User: How can a nanobody grip a helical surface where charged side chains, mostly acidic, surround a few greasy ones? The target is a GatB/Yqey family protein from Katanobacteria.

Target: MTVAQIKLKLYEAQKGRDALRVSVLRYLLAAINNAEIAFRTQGKMLGAADVESIIEKQIEQRVDSIQSYKAGNRQDLVDNEAAEMRILKELLDDAQ

Starting nanobody: QVQLVESGGGSVQAGGSLRLSCAASGNISSIRRYGWFRQAPGKEREGVAALATASGHAYYADSVKGRFTVSLDNAKNTVYLQMNSLKPEDTALYYCAATAERNLFGQLDESEYDYWGQGTQVTVSA

Backbone model:
Amino acid sequence: MTVAQIKLKLYEAQKGRDALRVSVLRYLLAAINNAEIAFRTQGKMLGAADVESIIEKQIEQRVDSIQSYKAGNRQDLVDNEAAEMRILKELLDDAQ
Amino acid sequence: QVQLVESGGGSVQAGGSLRLSCAASGNISSIRRYGWFRQAPGKEREGVAALATASGHAYYADSVKGRFTVSLDNAKNTVYLQMNSLKPEDTALYYCAATAERNLFGQLDESEYDYWGQGTQVTVSA
């Protein structure tokens, strides 16, 4: 998965007015940009495997949030996190 | 704590297949990633495959892509490494590893793994 492919998906989500997908992809691109900056200061280049690791981290965060929201009996928040996690998993499936 | 026990090693001719198993026990709900590593005689231990538990996403070393498949059976708490089209250079001691840490990178980096099995020998003859 490349940054360019993610930017194209963001563009299509914006055209389709898919607000949730736009939010998820913007947050992901911000995380990728931060990682690129950090890699550059170490003399490293961010590769496709690194992008996949960032996506995986964001999935883990949502798994943790879902567990917390279930414990608090907040099914509405569980459903929202699950929808965001589904978008991120689609990106990993496309990269495979 | 987490305990890992490998099985399924053995001898096979080149072109053959083997399936390694790694039974996990203990605090397994905390595990975020499983890994398979191998060490050939006279070589450094290297990462072979890894499986992220949250996504089910798999990572492979270039030398094994298309030949090896890592999978998890949640009902049995067992991680598998299906090894097809085996080559003599796949001969090594194979280790199962796991981590509960939320590490951002280093899916095939042994320093990112906290729990280790004893290893199971795979020998591939020409």
């Amino acid at each position: 998965m490349t940054v360019a492919q993610i930017k194209l998906k963001l563009y299509e989500a914006q055209k389709g007015r898919d607000a949730l997908r736009v939010s998820v992809l913007r947050y992901l691109l911000a995380a990728i940009n931060n990682a690129e900056i950090a890699f550059r200061t170490q003399g490293k280049m961010l590769g496709a495997a690194d992008v996949e690791s960032i996506i995986e981290k964001q999935i883990e965060q949502r798994v943790d949030s879902i567990q917390s929201y279930k414990a608090g009996n907040r099914q509405d928040l569980v459903d929202n996190e699950a929808a965001e996690m589904r978008i991120l998993k689609e990106l990993l499936d496309d990269a495979q | 704590q987490v305990q890992l026990v490998e099985s399924g090693g053995g001898s096979v001719q080149a072109g053959g297949s083997l399936r390694l198993s790694c039974a996990a026990s203990g605090n397994i709900s905390s595990i975020r990633r499983y890994g398979w590593f191998r060490q050939a005689p006279g070589k450094e231990r290297e990462g072979v495959a890894a499986l992220a538990t949250a996504s089910g996403h798999a990572y492979y070393a270039d030398s094994v892509k298309g030949r090896f498949t890592v999978s998890l059976d949640n009902a049995k708490n067992t991680v598998y490494l299906q090894m097809n089209s085996l080559k003599p250079e796949d001969t090594a001691l194979y280790y199962c590893a796991a981590t509960a840490e939320r590490n951002l990178f280093g899916q095939l980096d042994e320093s990112e793994y906290d729990y280790w099995g004893q290893g199971t020998q795979v020998t591939v003859s020409a």

Expert: It has to cover nonpolar surface while finding partners for the charges it shields from water. All structures and binding outcomes here are computed, not measured. Numbering is sequential along each chain, without an antibody scheme.

User: The first round puts Leu104Arg in the nanobody's CDR3. What happens?

Expert: It ranks higher and becomes the current lead. Leucine lies against the target's Lys57, whereas arginine only grazes Ser53. Elsewhere, the binder's Asn103 gains a hydrogen bond to Lys57 and other contacts shift, but nothing clearly explains the gain.

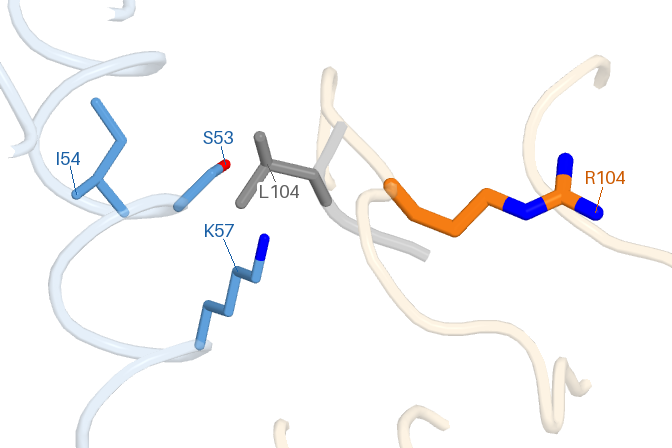
Leu104Arg near target Ser53 and Lys57, with the old side chain gray, the new one orange and target residues blue. In every panel, a dashed line is a polar contact in that particular model; the text goes by what most predictions agree on, which may be fewer bonds.

User: What about Ala54Ile/Tyr59Trp in CDR2?

Expert: The pair comes out ahead in the prediction and is carried forward. Isoleucine keeps alanine's contact with target Glu60 and reaches Val63. Tryptophan still covers Glu52 and Glu56, trading tyrosine's hydrogen bond to Glu56 for one to the Ala49 backbone. Either larger side chain may help by burying more surface.

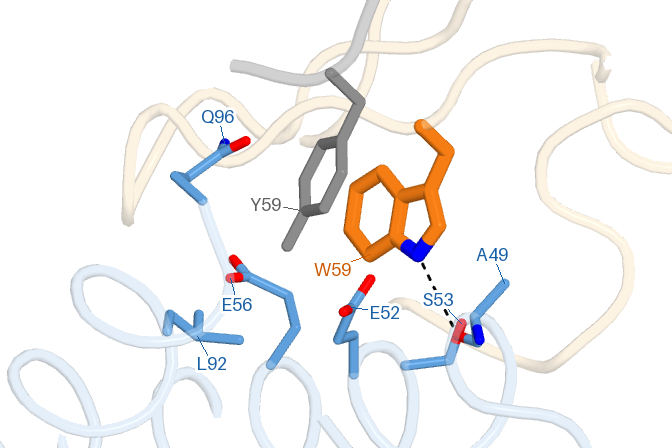
Tyr59Trp beside target Ala49, Glu52 and Glu56.

User: And Ala58Thr next door?

Expert: That ranks lower, so alanine stays. It has no consistent target contact, and threonine merely brushes Gln96. The binder's Trp59 loses its packing against Glu56, so the branched side chain may disturb its neighbor.

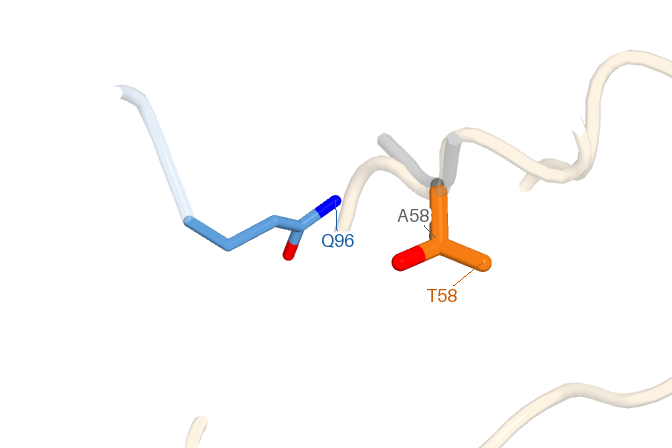
Ala58Thr near target Gln96.

User: How does Trp59Asn/Phe105Met fare?

Expert: It comes out far behind in the prediction. Asparagine hydrogen-bonds to target Glu52 but gives up tryptophan's broad coverage. In CDR3, methionine touches the same target residues as phenylalanine: Phe39, Asp50, Ser53 and Ile54. A flexible chain may fill that patch less well, though the mutations cannot be judged separately.

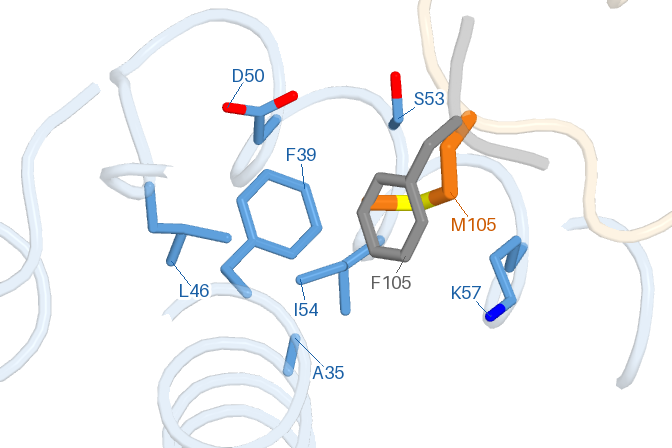
Phe105Met among target Phe39, Asp50, Ser53 and Ile54.

User: And Trp59Tyr/Phe105Gly?

Expert: This ranks far lower too. Tyrosine regains its hydrogen bond to target Glu56 but loses Ala49. Glycine offers only a backbone hydrogen bond to Ser53, vacating phenylalanine's patch. That plausibly costs much, although both changes could contribute.

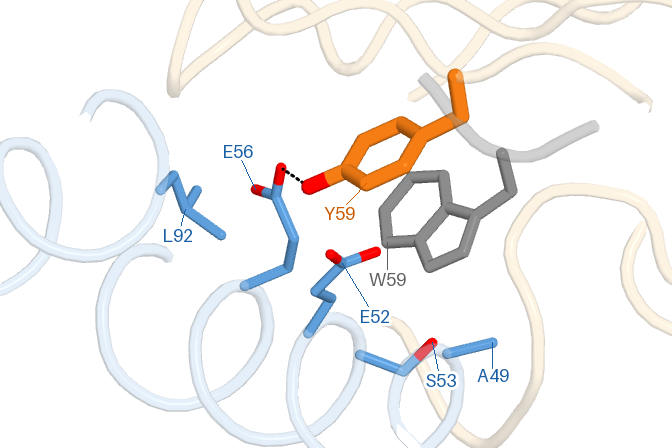
Trp59Tyr beside target Ala49, Glu52 and Glu56.

User: What does Arg102Leu do in CDR3?

Expert: It falls far behind the current lead in the prediction. Arginine forms a salt bridge with target Asp64, while leucine just rests on Glu60. Nonpolar contact seems a poor substitute for charge pairing here.

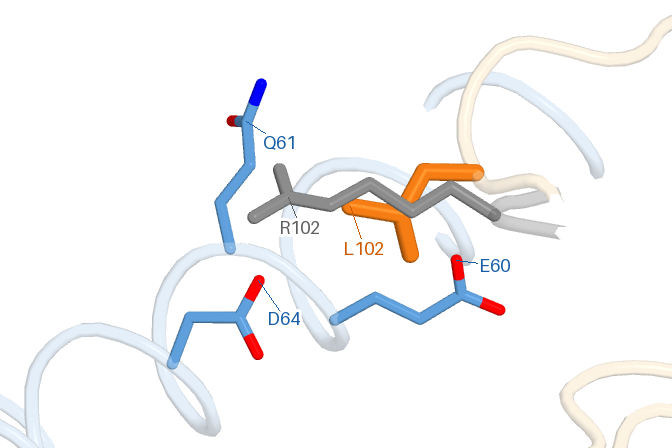
Arg102Leu near target Glu60 and Asp64.

User: What about Phe105Tyr alone?

Expert: The variant ranks lower. Tyrosine keeps target Ile54 and hydrogen-bonds to Lys57, but loses Phe39, Asp50 and Ser53. Its hydroxyl probably needs a polar partner, drawing the ring out of its seat.

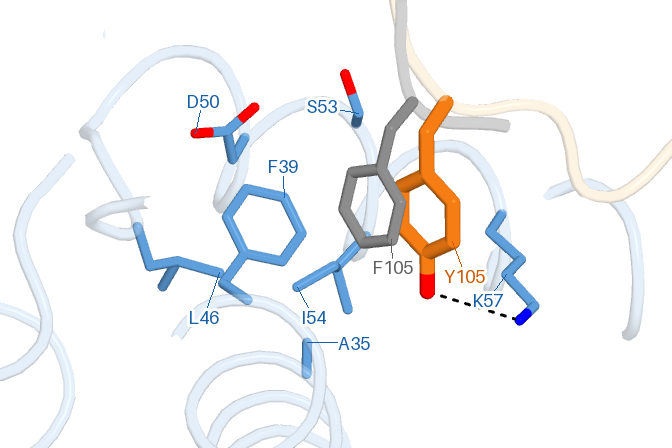
Phe105Tyr among target Phe39, Ile54 and Lys57.

User: Next is Arg32Ala/Arg102Gln, spanning CDR1 and CDR3.

Expert: It ranks far lower, and the complex cannot be placed reliably. In the current lead, Arg32 skims target Glu60 and Asp64, and Arg102 pairs with Asp64. Removing positive charge facing those acids is a likely cause.

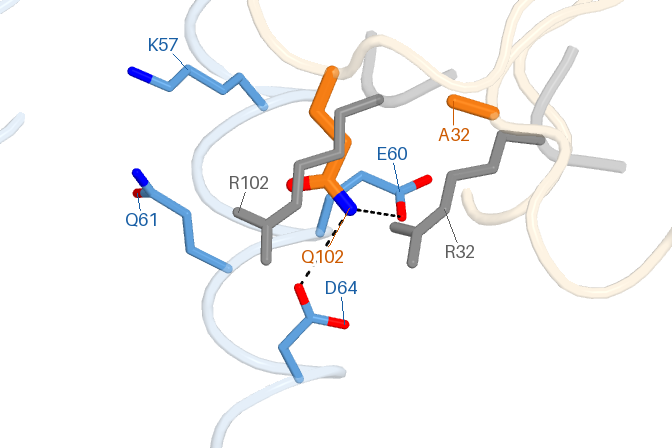
Arg32Ala/Arg102Gln near target Glu60 and Asp64.

User: How about Ser55Glu/Gln107Arg?

Expert: These come out far behind in the prediction, with no trustworthy binding geometry. Originally, Ser55 in CDR2 hydrogen-bonds to target Glu56, and Gln107 in CDR3 to Ser53. Glutamate might repel Glu56, or arginine might crowd its site.

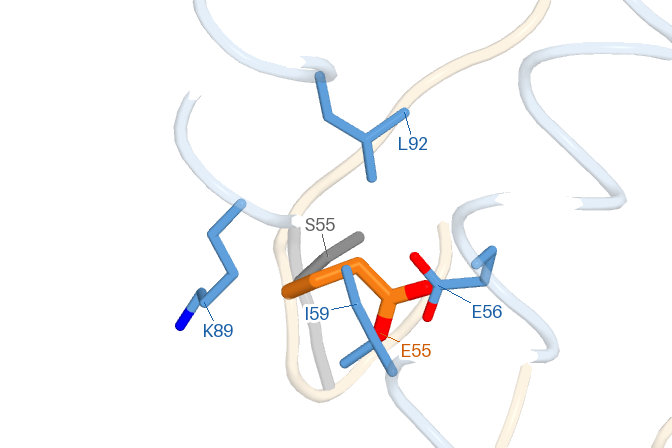
Ser55Glu laid onto the current lead's pose, near target Glu56 and Ile59.

User: And His57Arg in CDR2?

Expert: Its rank is far lower. Histidine hydrogen-bonds to target Glu52 and lies against Leu92. Arginine makes a salt bridge with Glu52 and touches Gln96, but leaves Leu92, while the binder's Trp59 loses Ala49 and Glu56. The new charge pair apparently cannot repay that disruption.

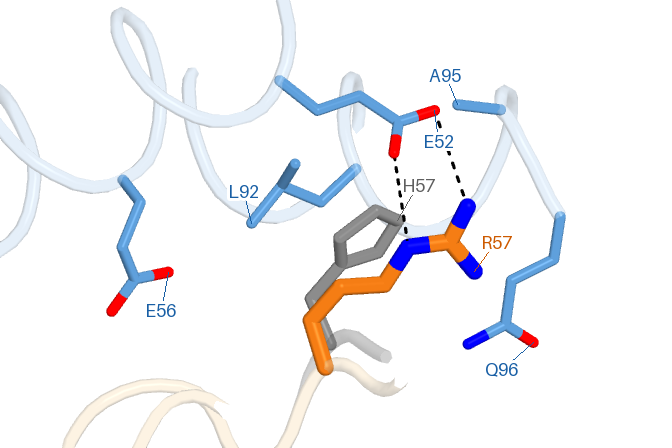
His57Arg near target Glu52, Leu92 and Gln96.

User: What follows from Ala52Leu, also in CDR2?

Expert: The design ranks far lower, and its placement becomes uncertain. Alanine sits against target Glu56, where there is probably no room for leucine.

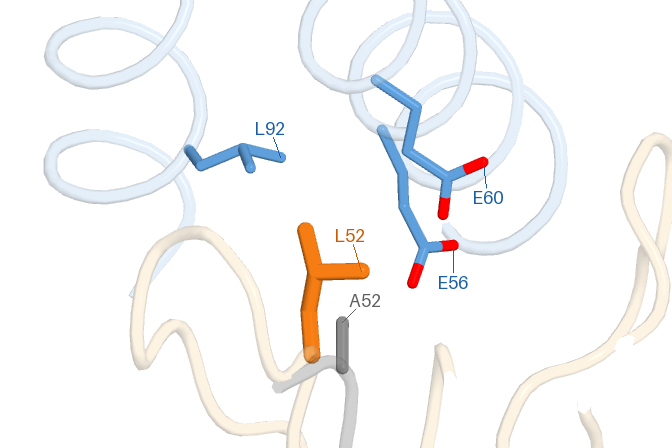
Ala52Leu near target Glu56 and Glu60.

User: And Ser55Asp/His57Tyr?

Expert: The prediction puts it far behind, without a dependable pose. The mutations replace serine, which bonds to target Glu56, and histidine, which meets Glu52 and Leu92. An acid beside Glu56 is again suspect, but tyrosine's bulk could also matter.

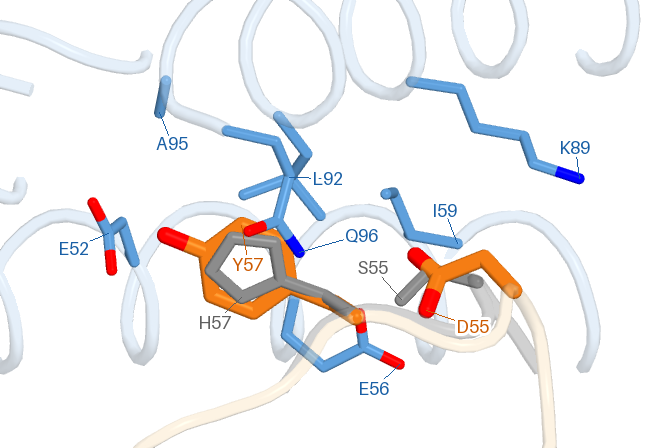
Ser55Asp/His57Tyr laid onto the current lead's pose, near target Glu52, Glu56 and Leu92.

User: What does reversing a charge with Arg102Glu do?

Expert: It ranks about level, and the current lead keeps arginine. Glutamate swaps the salt bridge to target Asp64 for one to Lys57. With leucine faring so poorly, this suggests that the position needs a charge partner, and either sign can find one.

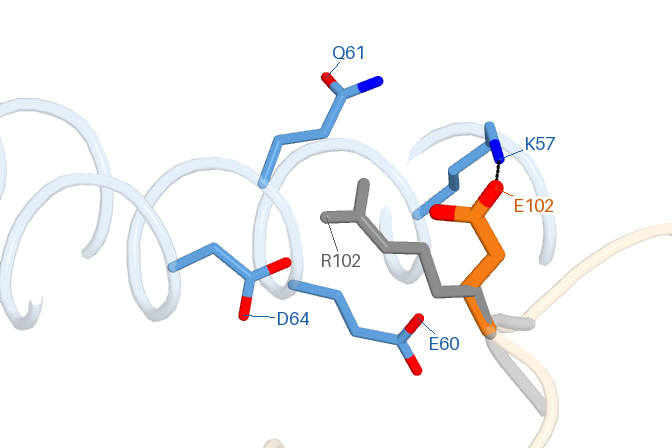
Arg102Glu near target Lys57 and Asp64.

User: And Arg104Tyr?

Expert: It comes out far ahead in the prediction and becomes the current lead. Where arginine hardly reaches target Ser53, tyrosine lies across Ser53, Glu56, Lys57 and Glu60. It hydrogen-bonds to Glu60 and, through a backbone bond, to Ser53. The ring likely suits the carbon stems of these charged residues, while its hydroxyl can satisfy an acid.

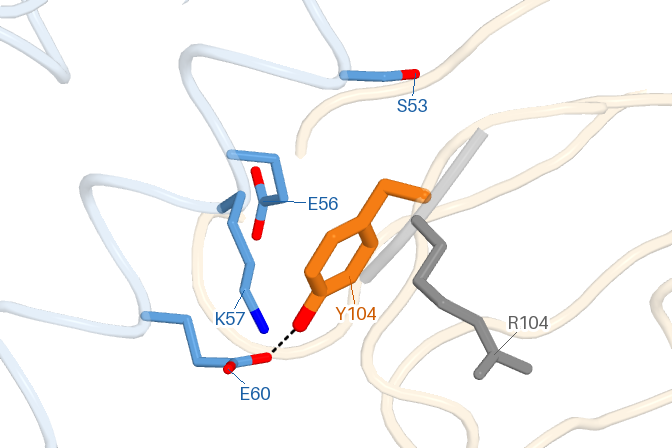
Arg104Tyr against target Ser53, Glu56, Lys57 and Glu60.

User: How does Arg32Lys/Arg102Asn compare with that?

Expert: It ranks far lower. Lysine turns a glancing contact with target Glu60 into a salt bridge. However, Arg102 in the current lead pairs with Glu60 and Asp64, whereas asparagine only skirts Lys57 and Glu60. This fits a need for charge at 102, though lysine may share responsibility.

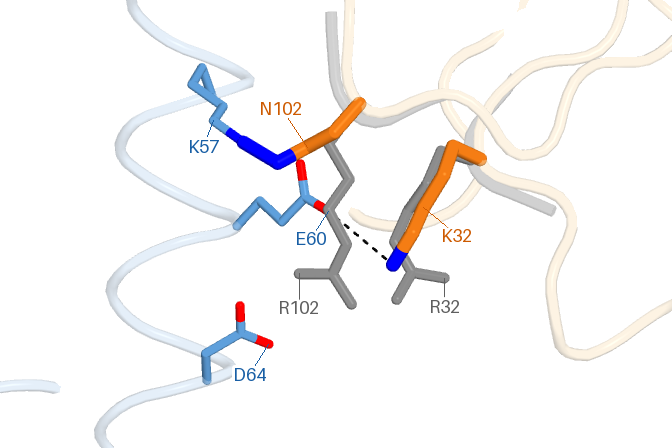
Arg32Lys/Arg102Asn near target Lys57, Glu60 and Asp64.

User: And Ile54Thr/Phe105His?

Expert: The pair lands far behind in the prediction. Threonine preserves isoleucine's contact with target Glu60, but histidine abandons phenylalanine's patch and scarcely touches Ser53. A polar ring probably suits that site badly, although threonine's effect is not isolated.

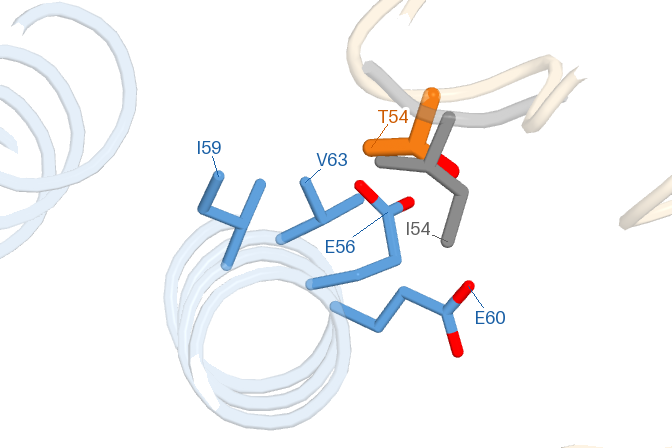
Ile54Thr near target Glu60 and Val63.

User: Which design is best overall?

Expert: The one carrying Ala54Ile/Tyr59Trp/Leu104Tyr, which ranks far higher than the start and has a confidently predicted interface.

Final nanobody: QVQLVESGGGSVQAGGSLRLSCAASGNISSIRRYGWFRQAPGKEREGVAALATISGHAWYADSVKGRFTVSLDNAKNTVYLQMNSLKPEDTALYYCAATAERNYFGQLDESEYDYWGQGTQVTVSA

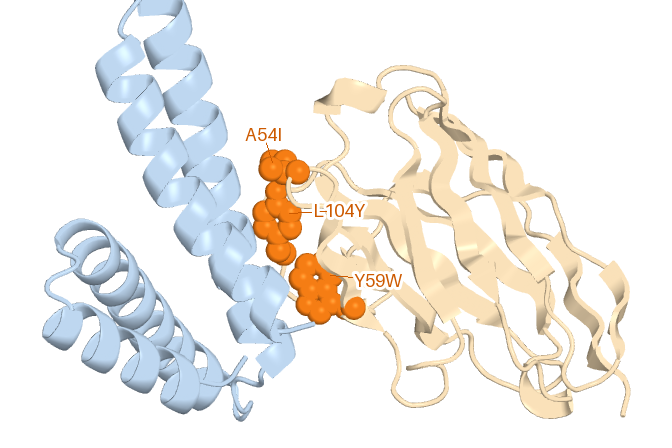
The final complex, with the target pale blue, the binder pale orange and side chains that differ from the start as orange spheres.

User: So what does this target want from a binder?

Expert: The predictions favor aromatic coverage of the helix around target Ser53, edged with polar partners. In CDR3, that means Phe105 against target Phe39 and Ile54, Tyr104 across Glu56, Lys57 and Glu60, and a charged residue at 102 that can form a salt bridge. Gln107 supplies hydrogen bonds to target Ala49, Asp50 and Ser53.

In CDR2, they favor small Ala52 and Ser55 beside target Glu56, and His57 between Glu52 and Leu92. Ile54 on target Glu60 and Trp59 over Ala49 and Glu52 are supported as a pair.

They disfavor leucine at binder position 52, arginine at 57, threonine at 58, an uncharged residue at 102 and a polar ring at 105. Acids at 55 also look risky, though they appear only alongside other mutations.